# Substitutions in a minibinder against a Haladaptatus thioredoxin family protein

The target is a thioredoxin family protein from an unclassified Haladaptatus.

Target sequence: MTVTLKDFYADWCGPCKTQDPILDELEEDWGDVSFEKVNVDEEQDIANEYQVRSLPTLIIENDDGVVERFVGVTQREDIEAALEKASA

Starting minibinder, 82 residues: SNDEEDRRNLFRIDMMYGTAVQQGMDEDILEKMIEFMKETVKRNPGFMEKLKILIESMMEDLKDDPEGLEKLEKRLRENGLL

Modelled complex:
Amino acid sequence: MTVTLKDFYADWCGPCKTQDPILDELEEDWGDVSFEKVNVDEEQDIANEYQVRSLPTLIIENDDGVVERFVGVTQREDIEAALEKASA
Amino acid sequence: SNDEEDRRNLFRIDMMYGTAVQQGMDEDILEKMIEFMKETVKRNPGFMEKLKILIESMMEDLKDDPEGLEKLEKRLRENGLL
Repeated sequence: MTVTLKDFYADWCGPCKTQDPILDELEEDWGDVSFEKVNVDEEQDIANEYQVRSLPTLIIENDDGVVERFVGVTQREDIEAALEKASA
Repeated sequence: SNDEEDRRNLFRIDMMYGTAVQQGMDEDILEKMIEFMKETVKRNPGFMEKLKILIESMMEDLKDDPEGLEKLEKRLRENGLL
């Protein structure tokens, strides 16, 4: 099962900067998960594909599709639970 | 072309709007502002960089501030957006 966390962000998004260190720490501990950053100002088609309309938005997906969507700054505990669910 | 640049800038403004609403900003105030911002960026694409800076500053100043809406309105008026 391939697990990806997509972090939708933009440079003007202050709350996205609050989210960044949380994701950096998770990436160190979750080496089997692919962490992708999606700059919505540059990759607007991808943001549209996932129906992202506000930032930050985190999408956790696996081979079966989207497992979880978080809107707004999301704490480590909630993200980890979704990563465990996507890995199962 | 200018049409593709306009489309990309309008998408950016819509994303800024959605993010501001998610942060709890008043939709009635934001709706009045969004049309002005879209028209201004179409006439002057260079305004987009100023808008990005303004939005970033406003989101930081309004975070967890009970007087945030009053401060938002004041800054919008100071920058000619209301």

Nothing here has been measured at the bench: the structures and all effects on binding are a model's predictions.

## Round 1: M15E

With M15E, the modelled interface deteriorates relative to the starting design, which remains the parent. M15, on binder helix 1, nestles among target W12, V40 and the loop from V52 to L55. Glutamate keeps no lasting hold there, and the binder sits differently. Burying a charge among these largely nonpolar neighbours is probably costly.

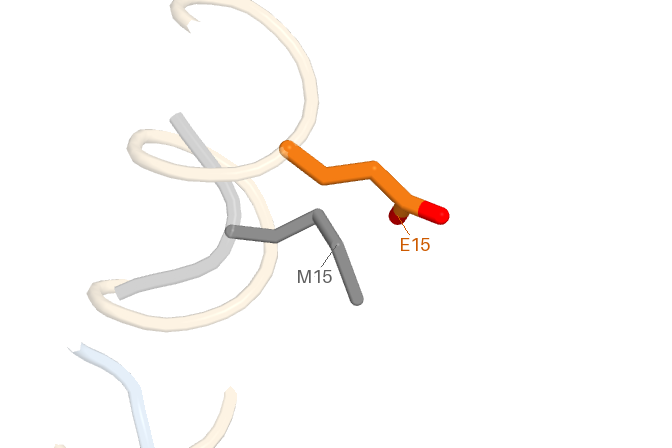
M15E, with the old binder laid onto the new pose, the old side chain gray and the new one orange; target residues, blue in close-ups, are too distant to be drawn. Here and below, any dashes link polar atoms that lie close in one sampled model; some don't hold up in repeat predictions, and the text doesn't count them.

## Round 2: G18F + D28E

G18F + D28E is inferior to the parent by the score. Like the glycine before it, F18 on helix 1 only grazes target R53 and S54, while position 28 on helix 2 stays off the target. These contacts neither explain the loss nor assign it to one substitution.

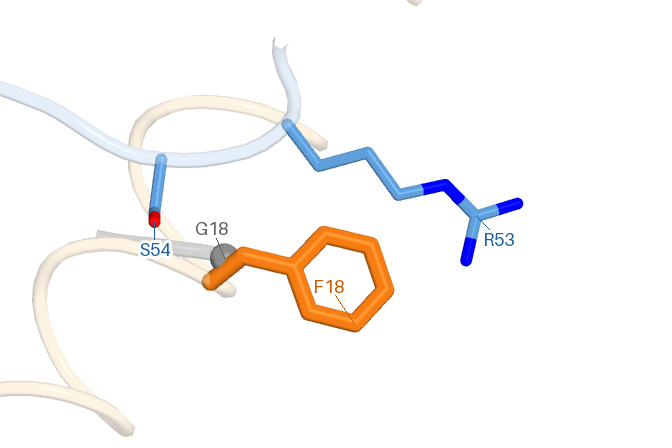
G18F beside target R53 and S54.

## Round 3: Q23E + K63G

Q23E + K63G leaves the modelled interface about level, and the parent stays. On helix 1, E23 rests against target P15, which glutamine only brushed. In a binder loop, G63 gives up the lysine's faint contact with target T18. Both changes may be unimportant, or they may cancel.

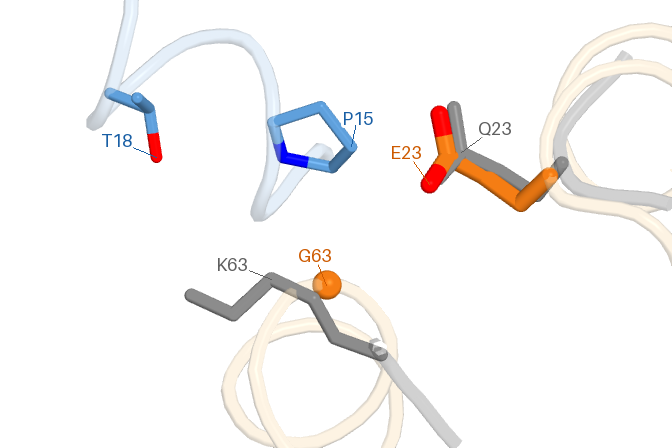
Q23E and K63G with target P15 and T18.

## Round 4: G18Y + E56W

By the score, G18Y + E56W is comparable to the parent and is not kept. Y18 merely skims target R53 and S54. On helix 3, W56 still meets target W12 but trades the glutamate's salt bridge to K17 for contact with target G14 and P15, possibly an even exchange.

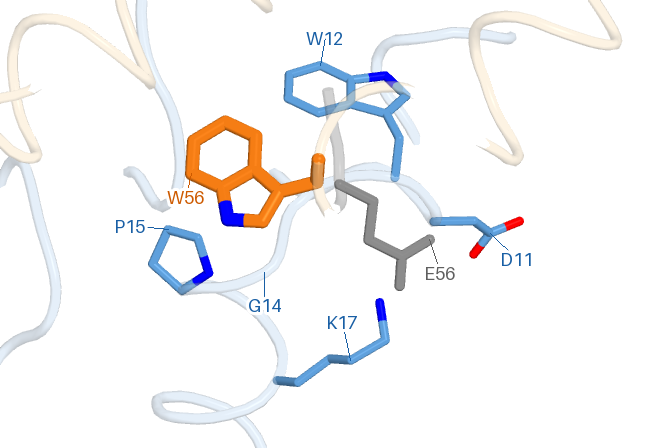
E56W with target D11, W12, G14, P15 and K17.

## Round 5: M15Q

With M15Q, the modelled interface improves greatly, and this variant becomes the parent. Glutamine covers less of the target than methionine, lying against W12 and R53, but hydrogen-bonds to the backbone of V52. Elsewhere, binder R12 loses its hydrogen bond to the target D41 backbone, and binder K52 lets go of target W12 and D41.

Unlike the glutamate of round 1, glutamine is neutral and its side chain can donate a hydrogen bond, which may be why the site accepts it. The contacts alone do not explain so large a gain.

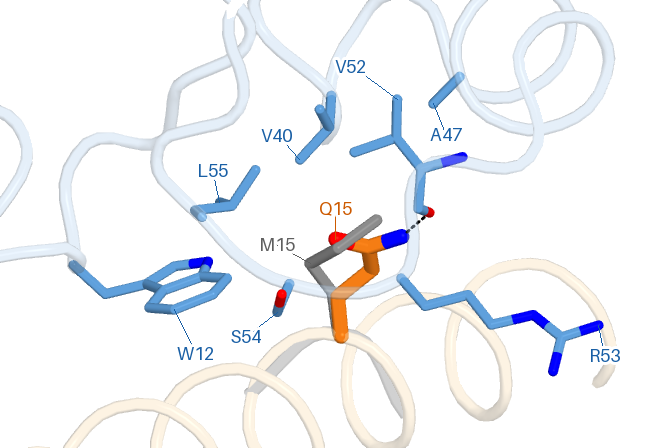
M15Q among target W12, V40, A47 and V52 to L55.

## Round 6: R8Y

R8Y is far inferior by the score. In the parent, R8 on helix 1 hydrogen-bonds to the backbone of target D41, and it both leans on target Q44 and bonds to it through its own backbone. Tyrosine stays against Q44 but replaces those bonds with one to target D45. The rigid ring apparently cannot reproduce the arrangement that a long, flexible arginine allows.

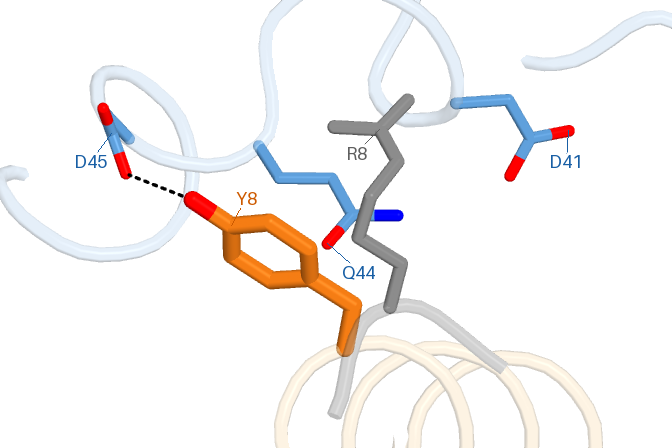
R8Y with target D41, Q44 and D45.

## Round 7: R12Q

The modelled interface deteriorates sharply with R12Q. Binder R12, a helical turn beyond R8, lies against target D41 and forms a salt bridge with it. Neutral glutamine cannot supply that charge pairing, which may contribute. The variant cannot be placed reliably on the target, so its contacts are unknown.

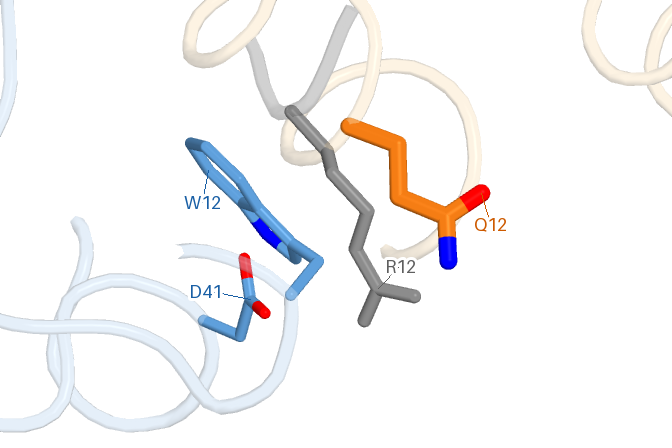
R12Q with target W12 and D41, the variant laid onto the parent's pose.

## Round 8: F11A

F11A gives a design far inferior by the score. The phenylalanine on helix 1 covers Q44 and A47 of a target helix, whereas alanine makes no persistent contact. The binder shifts, its R8 loses the hydrogen bonds to target D41 and Q44, and its T19 no longer presses against target L55. Bulk at position 11 seems to help seat the whole helix.

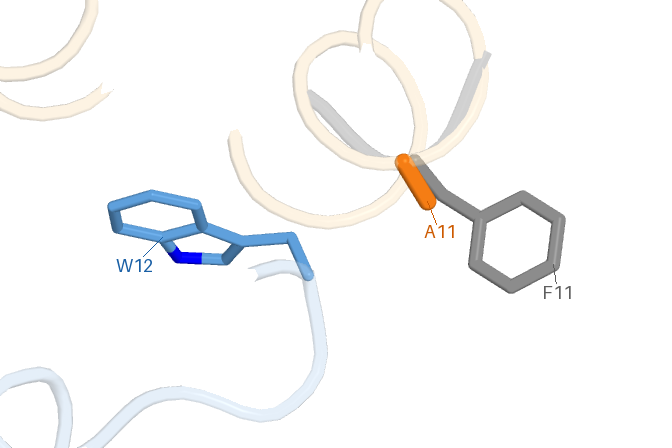
F11A with target W12, the old binder laid onto the new pose.

## Round 9: R8Q

Under R8Q, the modelled interface deteriorates severely. Glutamine retains none of the arginine's interactions with target D41 and Q44. As the binder moves, its F11 parts from target Q44, its R12 stops resting on target D41, and its Q15 leaves target W12. Together with round 6, this suggests that arginine anchors this end of helix 1.

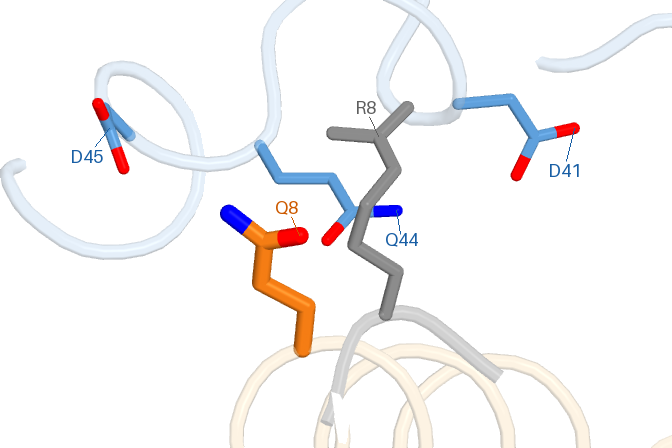
R8Q with target D41, Q44 and D45.

## Round 10: G18F

G18F is superior by the score and joins Q15 in the parent. Where glycine hardly reached target R53 and S54, the ring now lies against R53. Aromatic faces pair well with arginine's long chain and flat, charged tip, a plausible source of the gain. In round 2, alongside M15 and E28, the same ring made only glancing contact, so its value appears to depend on the surrounding sequence.

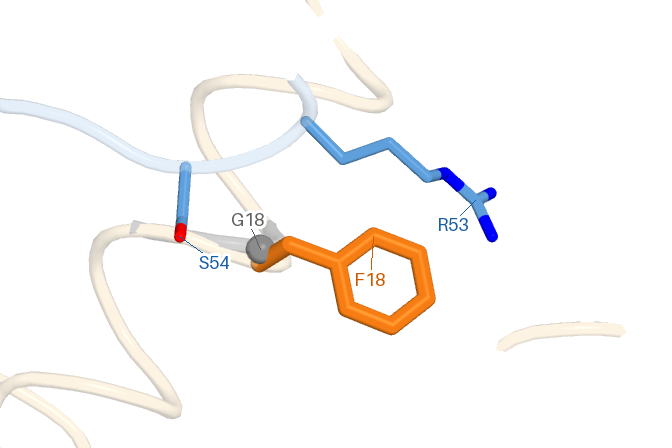
G18F next to target R53 and S54.

## Round 11: D28E

D28E leaves the modelled interface essentially unchanged and is not carried forward. Neither acid at this helix 2 position engages the target, and the charge is conserved. Thus neither substitution from round 2 is harmful when added singly to these later parents.

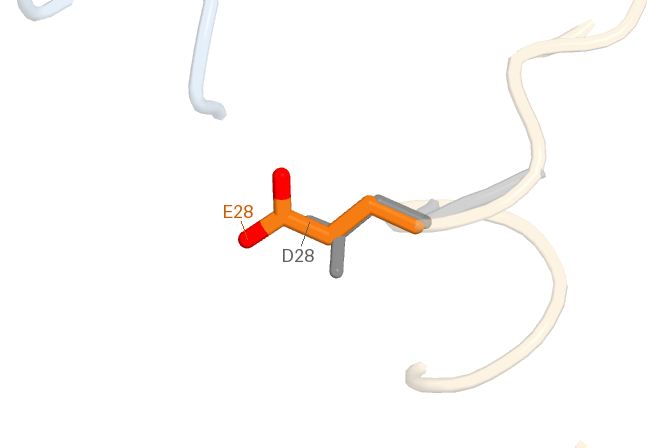
D28E, with no target residue near enough to be drawn.

## Round 12: F18Y + K32E

With F18Y + K32E, the modelled interface deteriorates. Y18 still lies against target R53, and position 32 on helix 2 still touches target W12. Either the added hydroxyl or the reversed charge could be responsible; the unchanged contacts do not settle it.

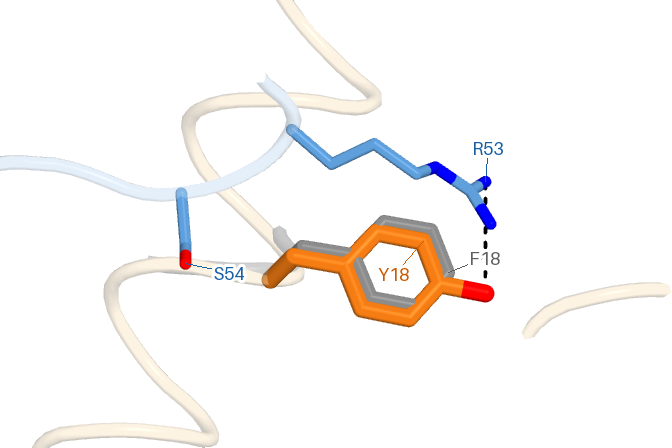
F18Y beside target R53 and S54.

## Round 13: F11Y + M16L

F11Y + M16L proves far inferior by the score. On the parent's helix 1, F11 spans target Q44, A47 and N48, while M16 meets target W12. The variant's placement is too uncertain to read contacts from. A polar hydroxyl at 11 or a branched side chain at 16 might disturb the fit, but their effects cannot be separated.

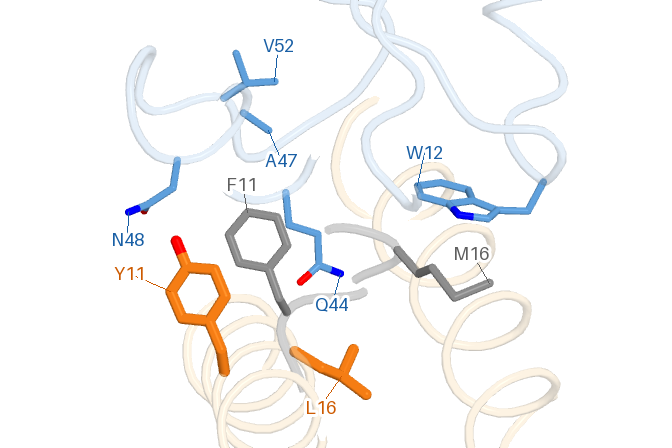
F11Y and M16L with target W12, Q44, A47, N48 and V52, the variant laid onto the parent's pose.

## Round 14: D14N + Q15M

The modelled interface improves with D14N + Q15M, and both enter the parent. On helix 1, N14 gives up the aspartate's salt bridge to target R53 and only brushes that residue. The restored M15 loses the hydrogen bond to the target V52 backbone but adds close contact with V52, S54 and L55 to that with W12, V40 and R53.

Broader packing may offset the lost polar interactions, although neither substitution can be credited alone. Since glutamine was far superior in round 5, the preference at 15 may depend on binder positions 14 and 18.

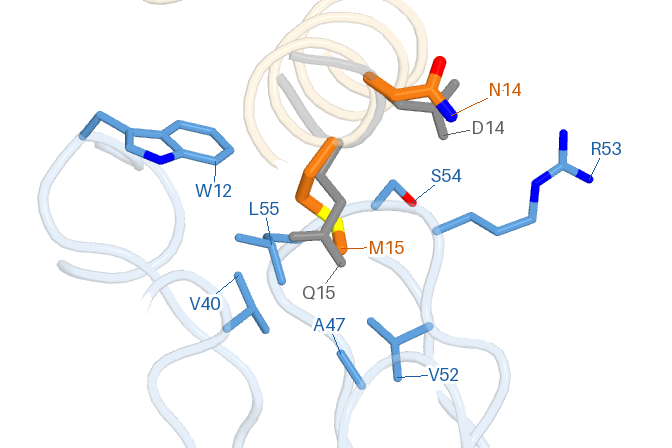
Q15M and D14N with target W12, V40, A47 and V52 to L55.

## Round 15: F11L

F11L is roughly equal to the parent by the score, so F11 stays. Leucine keeps the contact with target Q44 but not those with A47 and N48. Compared with alanine in round 8, it seems to offer enough hydrophobic bulk to support the helix.

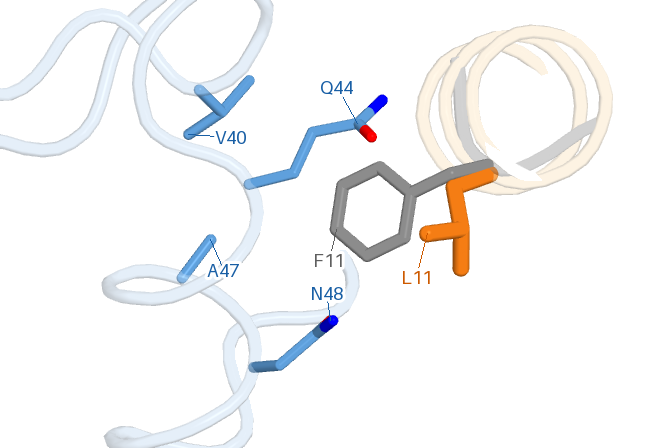
F11L with target V40, Q44, A47 and N48.

## Round 16: Q22E

The modelled interface holds about steady with Q22E, and the parent is retained. Glutamine and glutamate at this helix 1 position both rest on V71 in a target strand, suggesting that their shared shape matters more here than charge.

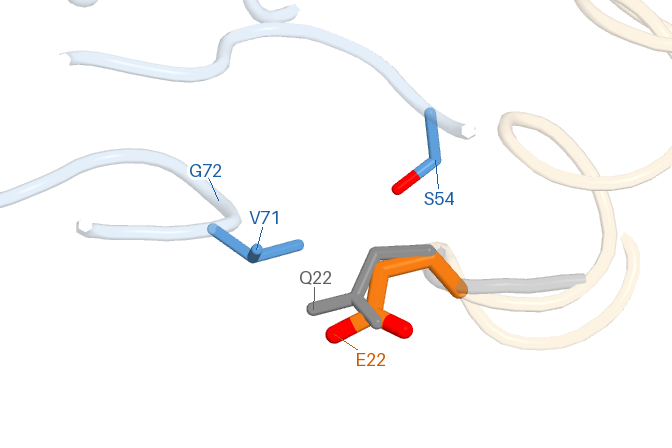
Q22E with target S54, V71 and G72.

## Round 17: R12E

R12E makes the modelled interface deteriorate greatly. The salt bridge and packing with target D41 disappear, and the binder shifts. Its R8 loses the backbone hydrogen bond to target Q44, and its F11 leaves target N48. Repulsion between the new glutamate and D41 is a likely cause.

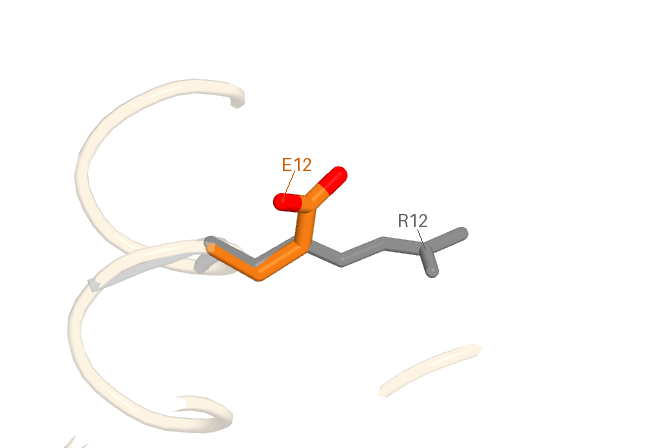
R12E, the old binder laid onto the new pose, with no target residue near enough to be drawn.

## Round 18: R12Q

On this parent, R12Q is about even by the score, and R12 stays. Glutamine loses the salt bridge yet remains against target D41. The same substitution was very damaging in round 7, so the intervening changes at binder positions 14, 15 and 18 may have made the interface less reliant on that charge pair.

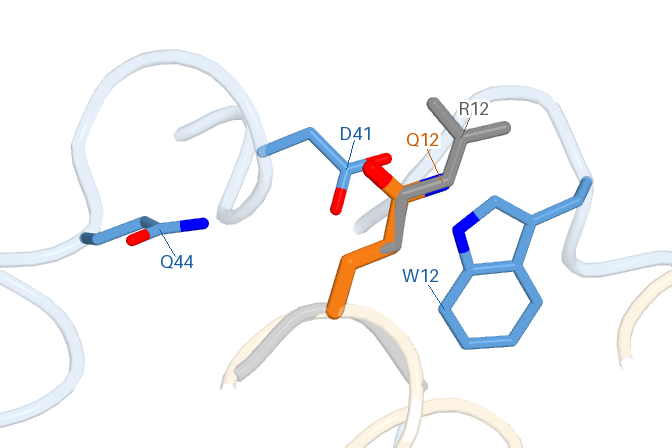
R12Q with target W12, D41 and Q44.

## The resulting design

The best design overall comes from round 14. With position 15 back at methionine, it differs from the start only by D14N + G18F, yet it is far superior by the score and its interface is predicted with confidence.

Final sequence: SNDEEDRRNLFRINMMYFTAVQQGMDEDILEKMIEFMKETVKRNPGFMEKLKILIESMMEDLKDDPEGLEKLEKRLRENGLL

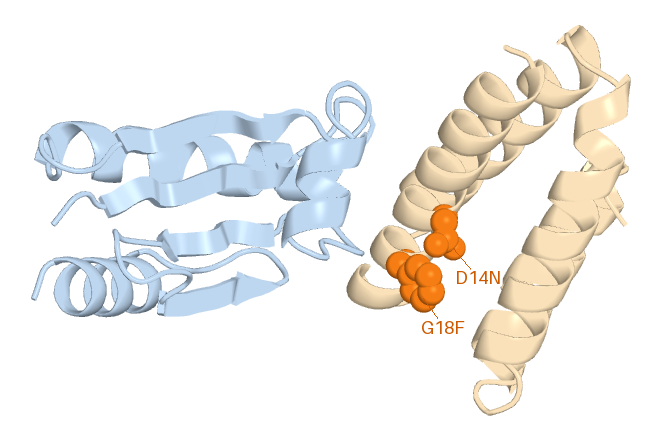
The final complex, with the target pale blue, the binder pale orange and the side chains from D14N + G18F as orange spheres.

## What this target wants from a binder

The predictions favor an interface carried mainly by binder helix 1. At one end, they favor arginine at 8, hydrogen-bonded to target D41 and Q44, and a sizeable hydrophobic residue at 11, phenylalanine or leucine, against the target helix bearing Q44. Arginine is the safest choice at 12, opposite target D41; glutamine is tolerated there in only one of the two backgrounds tried.

In the middle, they favor an uncharged residue at 15 between target W12 and the V52 to L55 loop: methionine alongside binder N14 and F18, or glutamine alongside D14. Phenylalanine at 18 is favored when it can lie against target R53. In the final model, binder T19 hydrogen-bonds to the target L55 backbone and joins binder M16, I29 and K32 around target W12, though none of these binder positions was tested alone.

The models argue against glutamate at 12 or 15, alanine at 11, and tyrosine or glutamine at 8, as well as the pairs F11Y + M16L and F18Y + K32E. Conservative changes at 22 and 28 do little. Because predicted effects at 12, 15 and 18 vary with the rest of the sequence, a substitution there is worth retesting whenever the parent changes.